# A minibinder at the surface of RuvC

An arginine on one helix of the target met the starting binder in three ways: through a salt bridge, through hydrogen bonds to a loop, and through nonpolar contact. That target was the crossover junction endodeoxyribonuclease RuvC from Candidatus Jorgensenbacteria, and the binder had 65 residues.

Target sequence: MIILGIDPGTTRIGYGVIEKKNGKLFHVQSGIFNLPPLSLAERLLVLDRELQGLITSYRPRIAGVEKIYFSSNQKTAIDVAQARGVILRVFSFSSLPFFELTPLEVKLAVAGSGRASKQAVARMVGHFLQISGTGKLDDVTDALAVAIAISHHAPPSHV

Starting binder: DFDYLFGNPPFNRRAFKAIEKSDDPELQRLWRRFQRRLNKNELSDAEFRQSLKRIFRRLRELLAQ

All structures here were modeled, and every effect on binding is a prediction drawn from them. Each step mutated the parent, meaning the best design so far.

The arginine, R123, shared its helix with the target's A120, M124 and H127, which faced the binder's third and fourth helices. The binder's first two helices reached toward the target's K24, F128 and H152.

## The second helix and the loop near R123

Step 1, F16L+N41S, was a predicted regression from the parent. In the binder's second helix, F16 had covered the target's A109 through G112, whereas leucine met L108 and G112. Loop residue 41 traded a faint contact with the target's R123 for one with Q119. The pose shifted, perhaps because the smaller side chain covered this shallow patch less well, although the two mutations could not be separated.

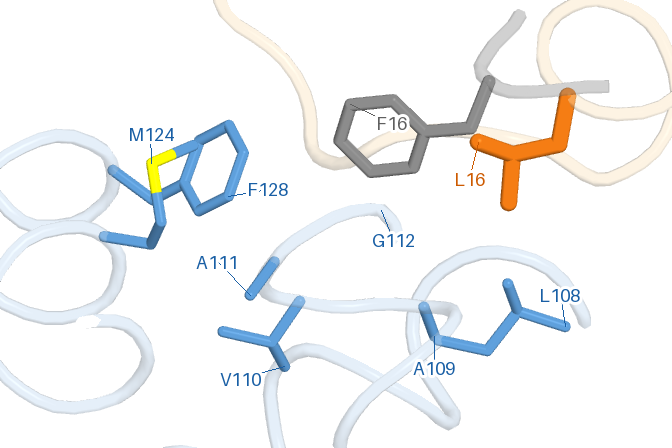
F16L near the target's L108 to G112, with the old side chain gray, the new one orange and target residues blue. Only one of the repeated predictions is pictured each time, with dashes for its possible hydrogen bonds; some don't hold up in repeat predictions, and the text doesn't count them.

After P9A in step 2, the binder was predicted to bind about as before. Proline in the second helix had rested against the target's H127, while alanine only grazed G23. The proline's contact was apparently dispensable.

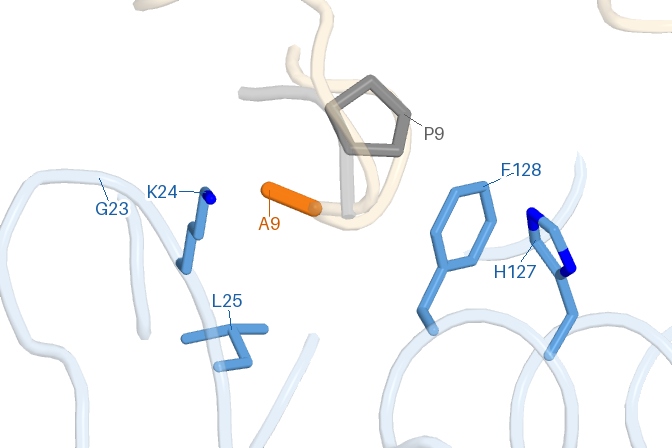
P9A with the target's G23, K24, L25, H127 and F128.

Following F11Q+Q35L in step 3, the binder was expected to bind far less tightly. Its F11 had lain against the target's F128, and Q35, in the third helix, had hydrogen-bonded to the target's A111 backbone. The variant could not be placed reliably. Either loss was a plausible cause, since glutamine lacks an aromatic face and a leucine side chain cannot hydrogen-bond.

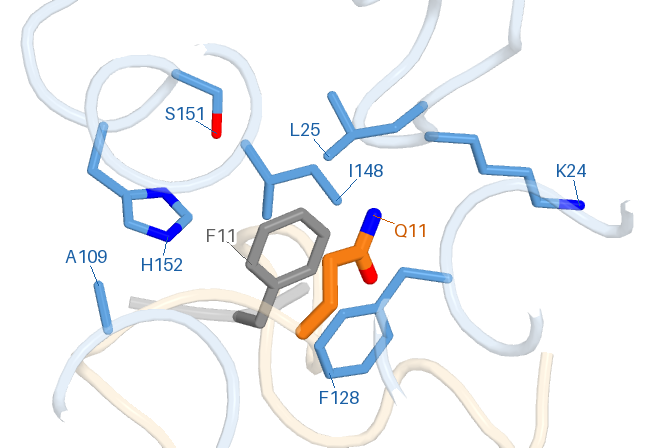
F11Q with the target's A109, F128, I148 and H152.

Under N41G+D45S in step 4, predicted affinity fell steeply. The binder's D45, in the fourth helix, had formed the salt bridge with the target's R123, which N41 merely brushed. Serine removed the charge and glycine may have loosened the loop, but no trustworthy model of the complex emerged to distinguish these explanations.

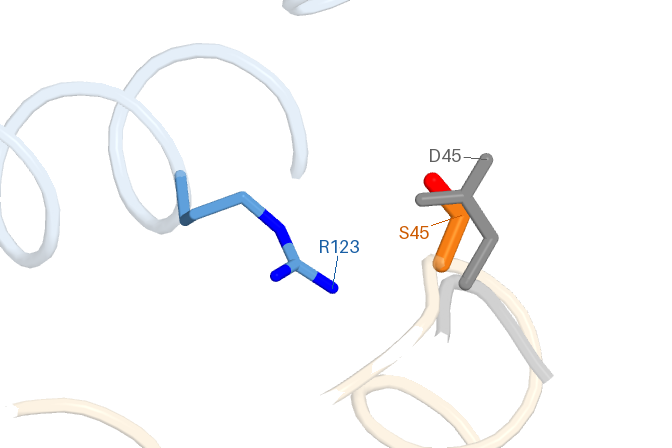
D45S beside the target's R123, with the variant laid onto the earlier pose.

After N41L in step 5, the binder showed a predicted loss in affinity. Leucine settled against the target's Q119 in place of asparagine's faint contact with R123. The added contact did not explain the loss, though a nonpolar group may have been ill suited to such polar neighbors.

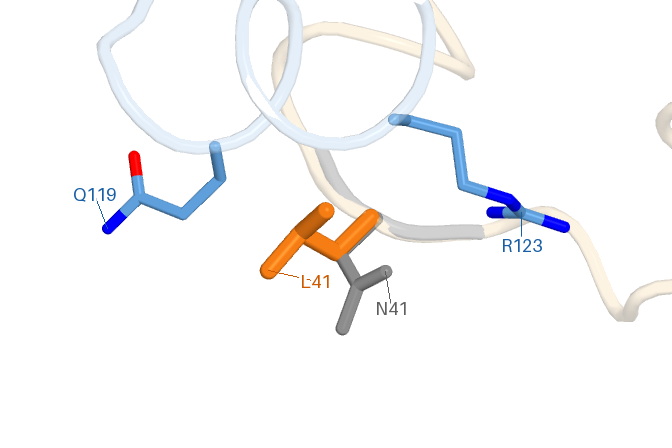
N41L with the target's Q119 and R123.

Step 6, R13H, brought essentially no predicted change. Arginine in the binder's second helix had skimmed the target's H152 and H153, and histidine skimmed L108, A109 and H152. Neither seemed to contribute much.

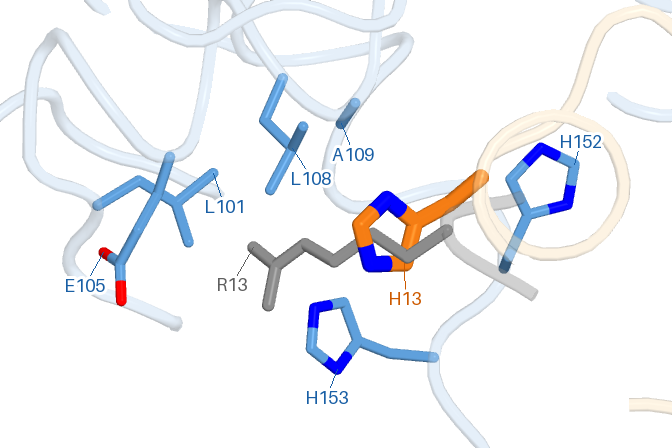
R13H with the target's L108, A109, H152 and H153.

## The methionine patch and the binder's N-terminal end

After P10L+L38I in step 7, the binder was predicted to bind more loosely. Leucine at position 10 reached the target's H152, where proline had made no lasting contact. In the third helix, L38 had spanned the target's A120, R123 and M124, but isoleucine missed M124. Branching nearer the backbone may have cost it that reach, though P10L could also have contributed.

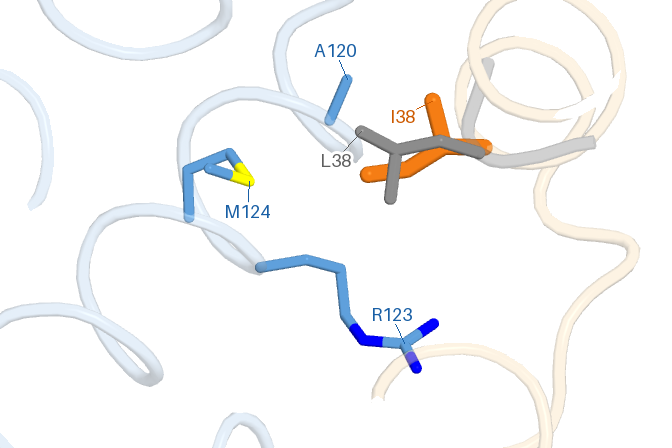
L38I with the target's A120, R123 and M124.

Following G7F+P10D in step 8, the binder was expected to bind far more tightly, and it became the parent. Neither original residue had held a steady contact. F7, in the first helix, now lay against the target's H127 and Q130, while D10 formed a salt bridge with the target's K20 and touched H152. The backbone of binder F6 also gained a hydrogen bond to H127. New nonpolar surface and a complementary charge may both have helped.

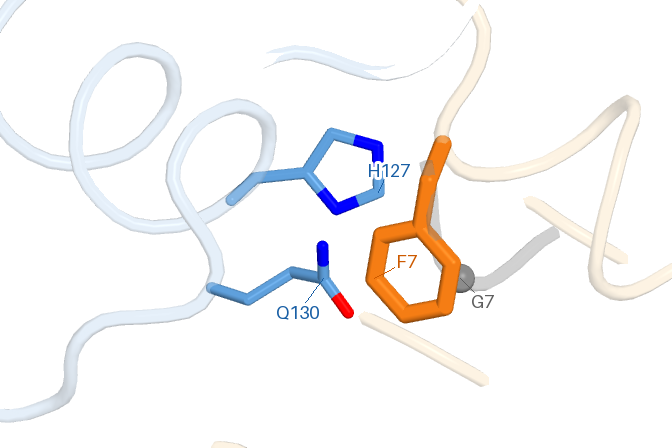
G7F with the target's H127 and Q130.

Under Y4E+F6V in step 9, predicted affinity rose, and both first-helix mutations were carried forward. Y4 had leaned on the target's K24 and hydrogen-bonded to the N22 backbone; glutamate instead formed a salt bridge with K24. V6 preserved both the side-chain contact and the backbone hydrogen bond with the target's H127. The charge pair was the likelier source of the gain, but was not tested alone.

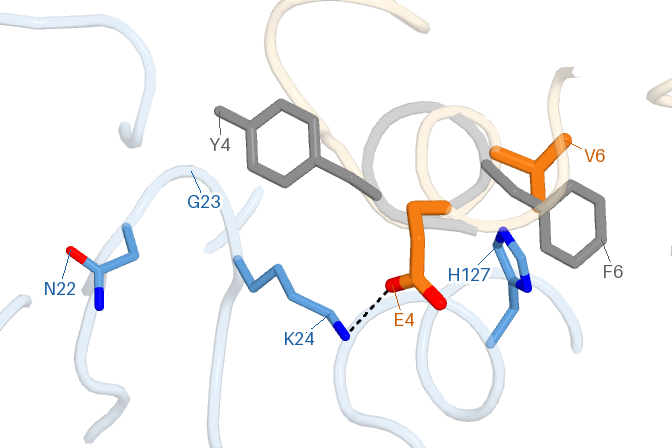
Y4E+F6V with the target's N22, K24 and H127.

After F7Y+W31Y in step 10, the binder showed a predicted loss in affinity. Y7 kept phenylalanine's contacts with the target's H127 and Q130. In the third helix, Y31 hydrogen-bonded to the backbone of the target's G112, against which tryptophan had rested. That bond may not have repaid the loss of the broad ring, or the hydroxyl at position 7 may have been unfavorable.

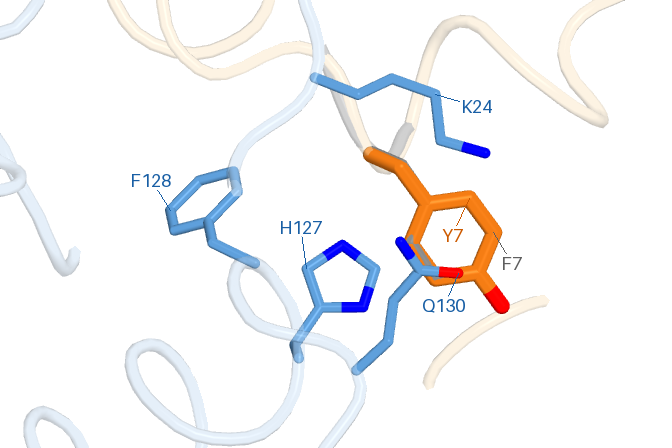
F7Y with the target's H127, F128 and Q130.

Step 11, E4Q+L38Q, was a large predicted regression. Neutral Q4 lost the salt bridge to the target's K24. Q38 hydrogen-bonded to the target's R123 but, like isoleucine earlier, missed M124. Binder V6 also parted from H127. New hydrogen bonds elsewhere did not compensate, suggesting that the charge, the leucine or both mattered more.

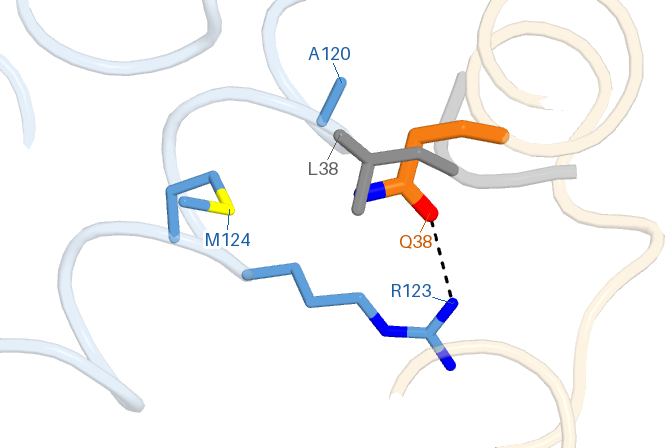
L38Q with the target's A120, R123 and M124.

After N8T+D10Y in step 12, the binder was predicted to bind far more loosely. Loop residue 8 made only glancing contacts before and after. Y10 touched the target's G23 but gave up the K20 salt bridge, while the binder's V6 lost H127 and F7 lost Q130. Removing the charge may have unsettled this whole end, although threonine could also have altered the loop.

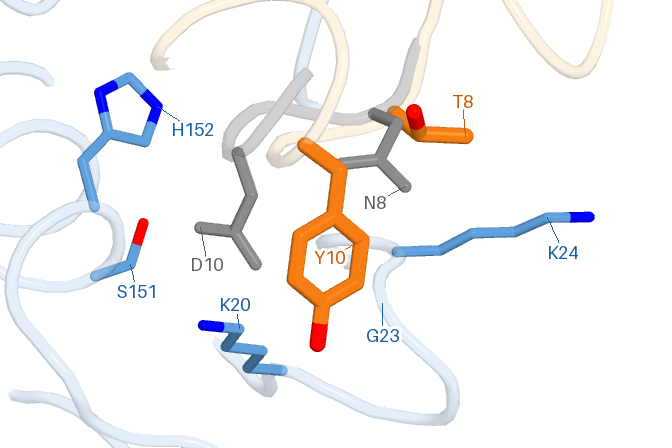
N8T+D10Y with the target's K20, G23, K24 and H152.

## The surfaces around H127 and G112

Following F48I in step 13, the binder was expected to bind more tightly, and it became the parent. In the fourth helix, phenylalanine had contacted the target's R123, M124 and H127; isoleucine kept R123 and H127. Binder L38 lost contact with R123, while N41 gained a hydrogen bond to it and a contact with Q119. The smaller side chain may have let the neighboring loop seat better.

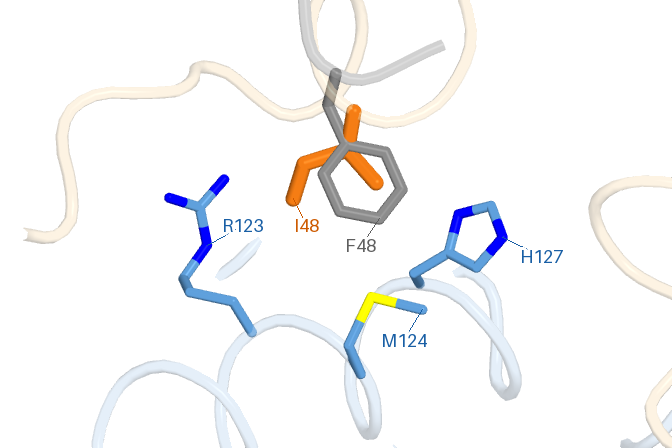
F48I with the target's R123, M124 and H127.

Under F16M+F34E in step 14, predicted affinity dropped sharply. M16 retained phenylalanine's contacts with the target's A111 and G112. In the third helix, F34 had only grazed the target's M124, and glutamate made no lasting contact. These small differences did not explain the drop. A charge at position 34 may have disturbed the binder's own core, or methionine may have fitted less snugly.

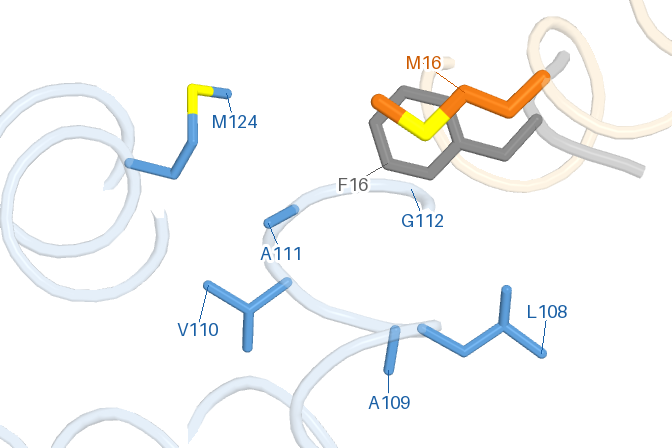
F16M with the target's A109, V110, A111 and G112.

After F7Q+N12P in step 15, the binder showed a large predicted loss in affinity. Q7 left the target's H127 and Q130 and only brushed G23. P12 kept asparagine's contact with the target's F128 and added H152, but the binder's E4 salt bridge and V6 contacts disappeared. A polar residue at position 7, a proline distorting the second helix, or both could have dislodged this end.

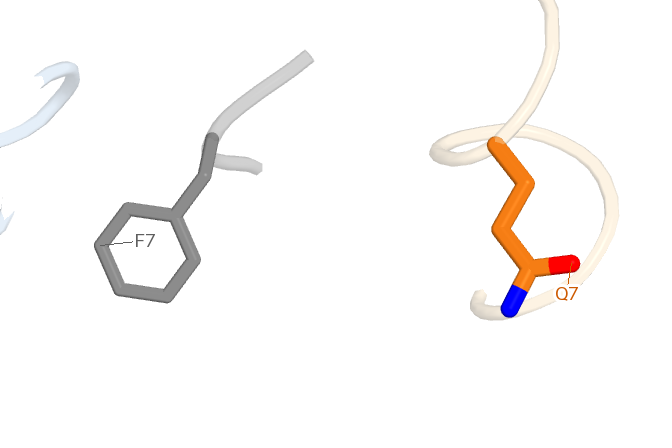
F7Q, with the old binder laid onto the new pose and no target residue close enough to draw.

Step 16, R13H+S44P, was a predicted regression. Position 13 still met the target's H152, and loop position 44 still grazed R123, yet the binder's E4 and V6 again lost their partners. Because R13H had been neutral in an earlier parent, strain from proline was the likelier cause.

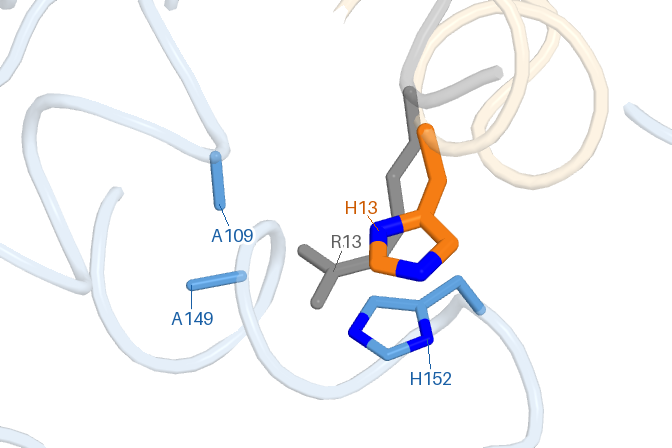
R13H with the target's A109, A149 and H152.

After F7L in step 17, the binder was predicted to bind about as before, and the parent was retained. Leucine preserved the contacts with the target's H127 and Q130, suggesting that nonpolar bulk sufficed without an aromatic ring.

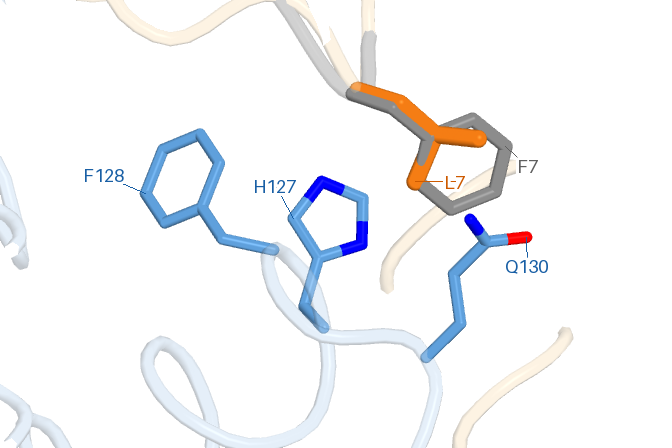
F7L with the target's H127, F128 and Q130.

## The assembled interface

The best design came from step 13 and carried Y4E+F6V+G7F+P10D+F48I. It was predicted to bind far better than the starting binder, with a confidently modeled interface.

Final binder: DFDELVFNPDFNRRAFKAIEKSDDPELQRLWRRFQRRLNKNELSDAEIRQSLKRIFRRLRELLAQ

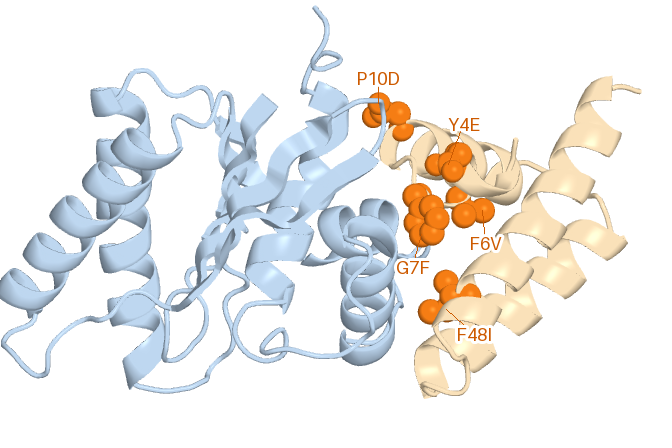
The final complex, with the target pale blue, the binder pale orange and side chains that differ from the start as orange spheres.

The predictions favored acidic residues at binder positions 4, 10 and 45, opposite the target's K24, K20 and R123. Around the target's H127, they favored nonpolar side chains: phenylalanine or leucine at binder position 7, and isoleucine over phenylalanine at 48, with V6 and L52 alongside. The favored design also kept L38 against the target's A120 and M124, and the broad rings of F16 and W31 against G112. Its Q35, N39 and N41 supplied hydrogen bonds to the target's A111 backbone, S117 and R123, respectively.

The predictions argued against removing those acidic groups, putting polar residues at binder positions 7, 11, 34 or 38, placing leucine at 41, and introducing proline at 12 or 44. Except for N41L, these cautions came from paired mutations and so applied less certainly to any single position.